Client: The target is a WXG100 family type VII secretion target from a Chloroflexota bacterium, with the sequence: MVSMPGLGDADACDRAAGDCDRAAQQLDGPIQSLSSVRGTVSSGWQGTAADSLGQSVQDRQKTLRQAQTDLRGAASSLRAAASQIRDAYRAQQQRQAQQRSSAALSH

The starting minibinder is: MSIKELMEKFVTIYHVLPPELRKEAGENMLKAFEKLAEASGDDKEDAINVKEFKEFLKEEEKK

Consultant: All structures and binding outcomes here are computer predictions, not measurements.

Client: What happens with the binder substitutions P18N and A25N?

Consultant: P18, in a loop, rests against the target's A81 and Q84, while A25 in helix 2 grazes its A74 and S77. Predicted affinity decreases sharply, and no reliable bound structure emerges. Losing proline's rigidity or crowding position 25 could be responsible.

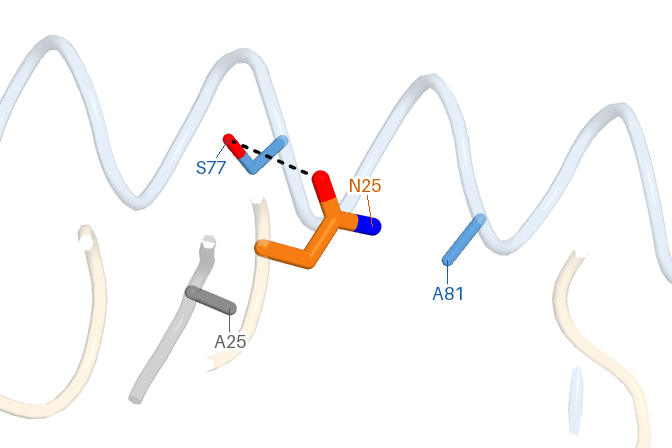
A25N is shown near target S77 and A81, with the old side chain gray, the new one orange and target residues blue. In every panel, a dashed line is a polar contact in that particular model; the text follows the consensus of the predictions, so the two can differ.

Client: How about K31Y with L36I?

Consultant: Both sit in helix 2, where K31 touches target D70 and L36 meets target L27 and A67. The pair is predicted to diminish binding, leaving the binder's placement uncertain. Isoleucine branches nearer the backbone than leucine and may fit less well, but the tyrosine could also contribute.

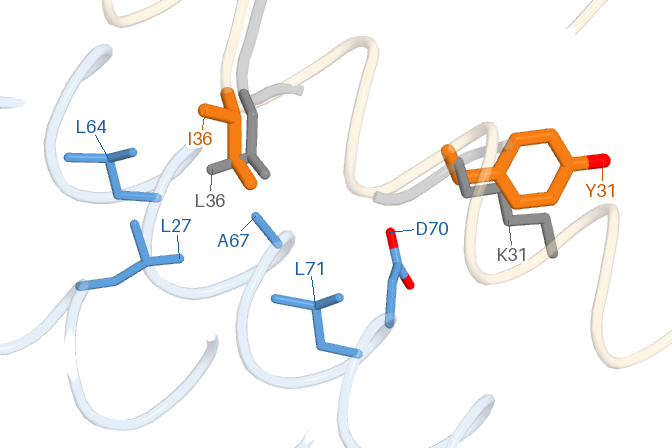
L36I and K31Y appear with target L27, L64, A67, D70 and L71.

Client: And L36A alone?

Consultant: This shortens the same leucine lying against target L27 and A67. Predicted affinity decreases steeply, with no dependable pose. Alanine probably cannot reach far enough to cover this hydrophobic patch.

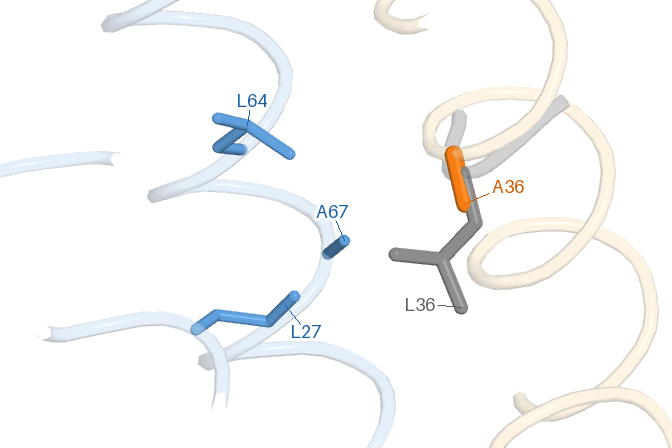
L36A is shown beside target L27, L64 and A67.

Client: What does V16N do?

Consultant: V16, in helix 1, nestles against the target's P5, D9 and I85. The substitution is predicted to diminish binding greatly. Its new contacts are uncertain, but a polar amide likely suits the nonpolar proline and isoleucine poorly.

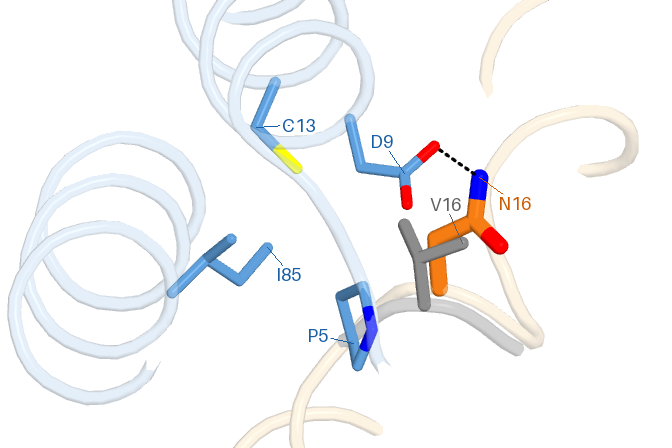
V16N appears among target P5, D9, C13 and I85.

Client: What about a candidate with K31P and A32Q?

Consultant: Both old residues touch target D70, and A32 also meets target L71. Predicted affinity decreases markedly, and the binder cannot be placed with confidence. Proline may disrupt helix 2 because it lacks a backbone hydrogen bond donor, and glutamine may need more room than is available.

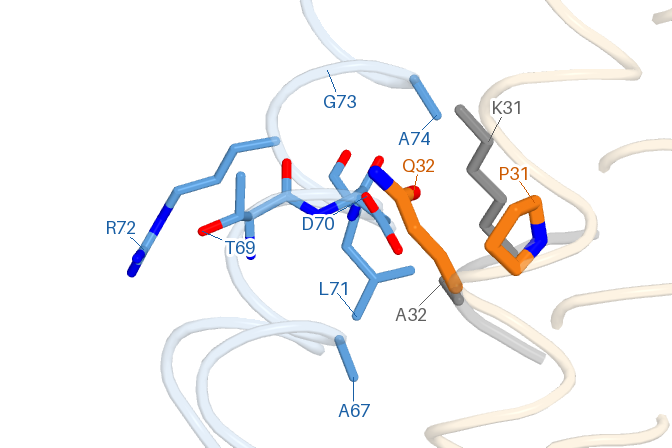
A32Q and K31P are overlaid on the parent's pose near target A67, D70, L71 and A74.

Client: Suppose A32Y is paired with K35Q?

Consultant: A32 faces target D70 and L71. One helical turn along, K35 lies against target T63, Q66 and A67 and forms a salt bridge with D70. This candidate is predicted to diminish binding severely and has no trustworthy pose. A bulky ring in a tight space, the lost charge pair, or both could explain it.

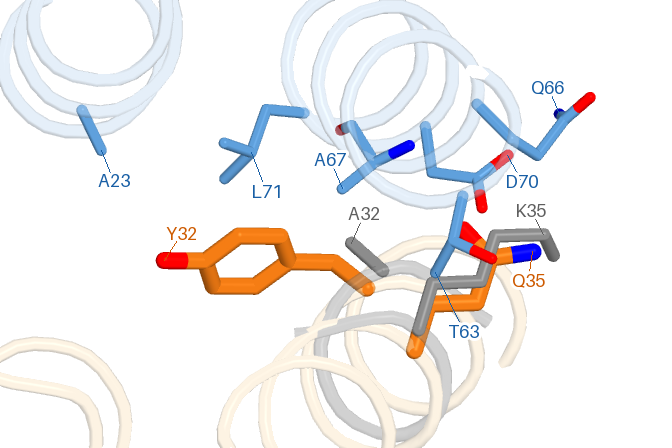
K35Q and A32Y are shown with target T63, Q66, A67, D70 and L71.

Client: How does K35H fare?

Consultant: It replaces that same lysine, which spans target T63, Q66 and A67 and pairs with D70. Predicted affinity increases greatly. Histidine retains the packing and trades the salt bridge for hydrogen bonds to target Q66 and D70. Its compact ring may supply polar contacts while giving up less flexibility on binding. K35H enters the parent sequence.

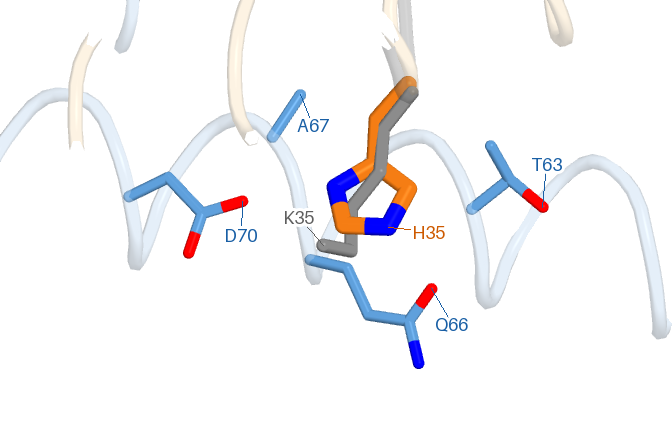
K35H appears beside target T63, Q66, A67 and D70.

Client: What does N28V do on that parent?

Consultant: N28, in helix 2, lies over the target's G73 and A74. There is a large decrease in predicted affinity, with no reliable complex to inspect. Valine's branching next to the backbone may be awkward where the helices approach closely.

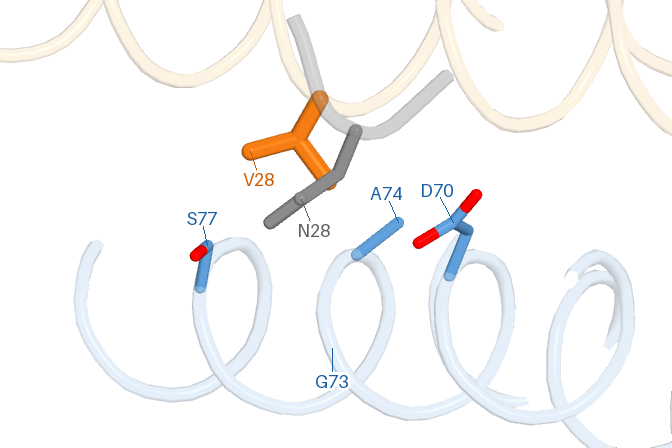
N28V is shown with target D70, G73, A74 and S77.

Client: And A25G?

Consultant: A25 makes only glancing contact with the target, around A74 and S77. Removing its methyl group is predicted to diminish binding sharply. Glycine still brushes S77, and the binder's H35 loses its hydrogen bond to target Q66. Such modest contact changes hardly explain the size of the effect, so glycine may be loosening helix 2.

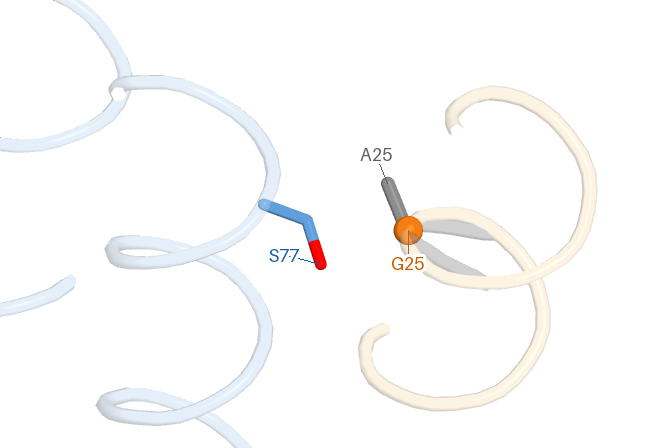
A25G appears next to target S77.

Client: What follows from F10A?

Consultant: F10 reaches from helix 1 to the target's L78. Predicted affinity decreases greatly, and the bound arrangement becomes uncertain. Removing the aromatic ring probably leaves a hydrophobic gap, and might also unsettle the binder's own fold.

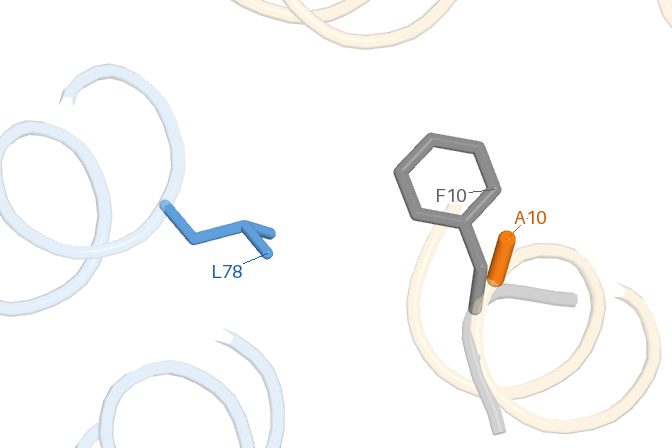
F10A is shown with target L78.

Client: How do M1H and K31M behave together?

Consultant: In the parent sequence, M1 touches target D19 and makes a backbone hydrogen bond to target Q26, while K31 leans on target D70. Predicted affinity decreases. H1 keeps the hydrogen bond but shifts its packing to target A23, M31 still meets D70, and the binder's L17 loses contact with target L78. Removing a positive charge beside the acidic D70 may matter, though neither substitution is isolated.

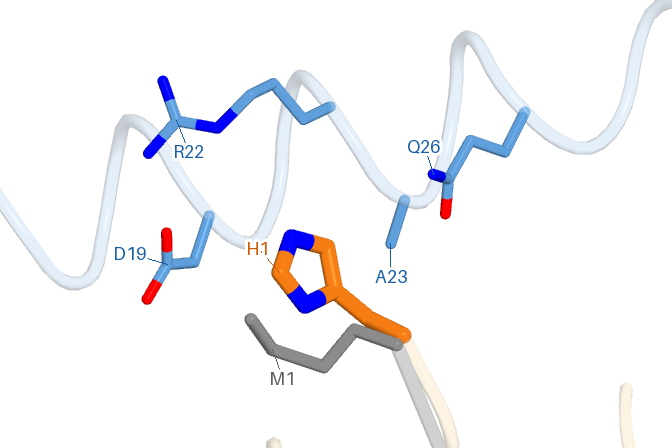
M1H appears with target D19, R22, A23 and Q26.

Client: What about I13V with N28Y?

Consultant: I13, in helix 1, contacts target A12 and C13, and N28 covers target G73 and A74. This candidate is predicted to boost binding. V13 keeps only A12, Y28 adds target D70 to the old contacts, and the binder's L21 picks up target Q84. Tyrosine's flat ring may cover these small target residues without valine's crowding near the backbone, but the gain belongs to the pair. Both join the parent sequence.

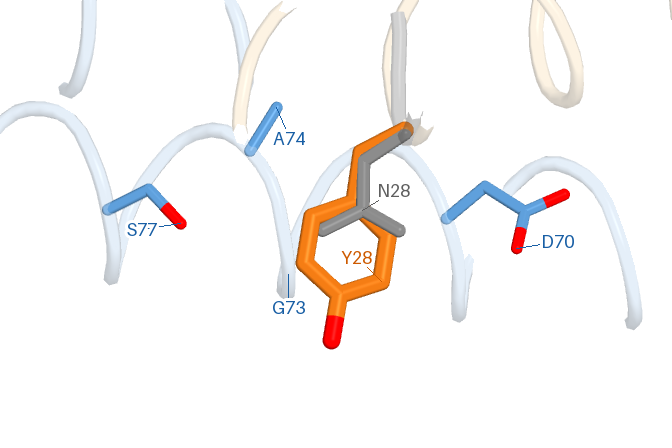
N28Y is shown against target D70, G73, A74 and S77.

Client: What if V16I accompanies Y28N?

Consultant: V16 touches the target's P5, D9 and I85, and Y28 its D70, G73 and A74. The combination is predicted to diminish binding. I16 exchanges P5 for target C13, and the restored asparagine gives up D70. Either the shifted packing or the smaller covered surface could be the cause.

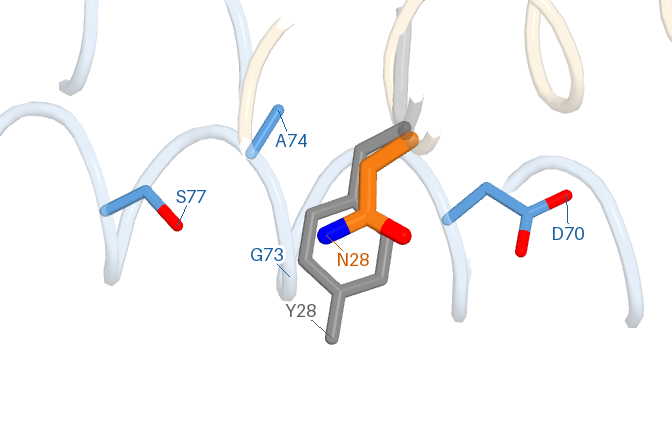
Y28N appears with target D70, G73, A74 and S77.

Client: And a candidate carrying L17M and K62A?

Consultant: L17, in the loop after helix 1, contacts target L78, whereas K62 in helix 3 has no consistent target contact. Predicted affinity increases. M17 keeps L78 and also reaches target A81, while A62 stays out of the interface. The longer, flexible methionine plausibly fills this nonpolar site better, although an indirect effect of K62A remains possible. Both are carried into the parent sequence.

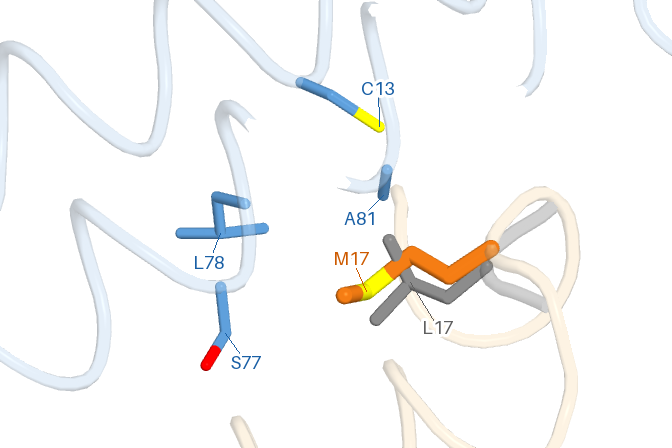
L17M is shown among target C13, S77, L78 and A81.

Client: What is the effect of A32V?

Consultant: A32 sits against target D70 and L71. Valine there is predicted to diminish binding strongly. It touches the same residues, so the contacts alone give no explanation. The space is probably too tight for extra bulk, which would also fit the candidates carrying glutamine or tyrosine here.

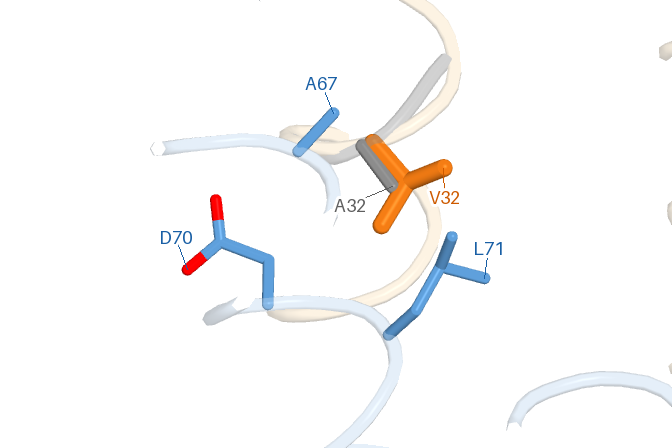
A32V appears beside target A67, D70 and L71.

Client: How does Y28R compare?

Consultant: Y28 lies across target D70, G73 and A74. Predicted affinity is essentially unchanged, so the parent sequence keeps tyrosine. Arginine preserves those contacts and adds a salt bridge to D70. Elsewhere, binder V13 gains target C13, binder L21 trades target Q84 for S77, and binder E24 and A32 lose their packing against target S77 and D70, respectively. The gains and losses may cancel.

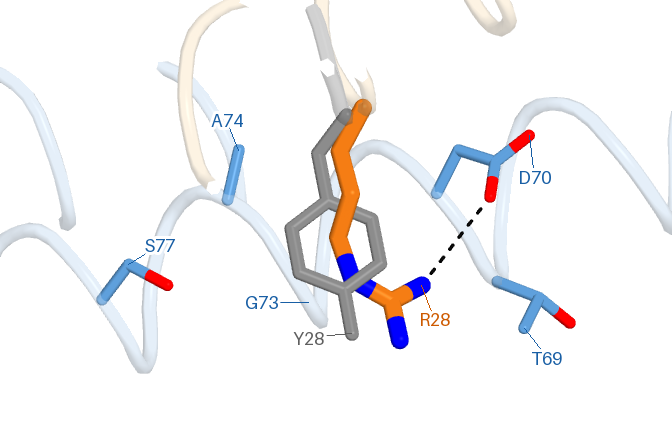
Y28R is shown with target T69, D70, G73, A74 and S77.

Client: What about E24N together with Y28N?

Consultant: E24, in helix 2, rests on target S77 and hydrogen bonds to it, while Y28 covers target D70, G73 and A74. Predicted affinity stays about level, and the parent sequence stands. N24 only skims S77, and N28 loses D70. The contacts do not explain this tolerance, which cautions against crediting tyrosine alone for the earlier gain.

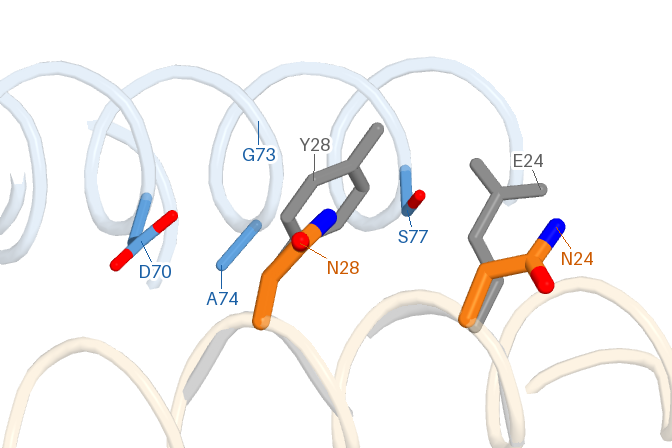
Y28N and E24N appear near target D70, G73, A74 and S77.

Client: Which design comes out best overall?

Consultant: The one combining I13V, L17M, N28Y, K35H and K62A. Its predicted affinity is far above that of the starting design, and its interface is modelled with confidence. Its sequence is: MSIKELMEKFVTVYHVMPPELRKEAGEYMLKAFEHLAEASGDDKEDAINVKEFKEFLKEEEAK

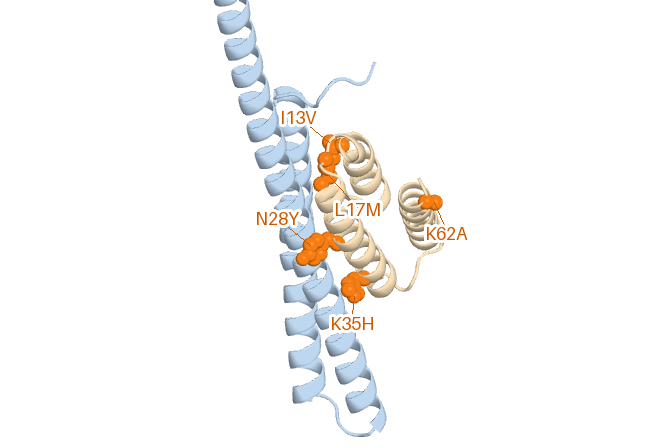
The whole final complex is shown with the target pale blue, the binder pale orange and side chains that differ from the start as orange spheres.

Client: So what does this target want from a binder?

Consultant: The predictions favor a closely fitted hydrophobic face with a few polar contacts. That means a large nonpolar side chain at binder position 10 against target L78, valine at 16 by target P5, and leucine at 36 against target L27 and A67. Methionine at 17 also looks suitable, though it only appears alongside another substitution.

Among the polar contacts, histidine at binder position 35 has the clearest support, and it hydrogen bonds to target D70 in the best design. The binder's K9 pairs with target D19 but is never varied. Binder position 28 accommodates tyrosine, arginine or asparagine, and an added salt bridge there brings no clear predicted gain.

At binder positions 25 and 32, the predictions favor small, helix-forming alanine. They argue against glycine at 25, valine at 28, extra bulk at 32, asparagine at 16, trimming 10 or 36 to alanine and, less certainly, proline within helix 2.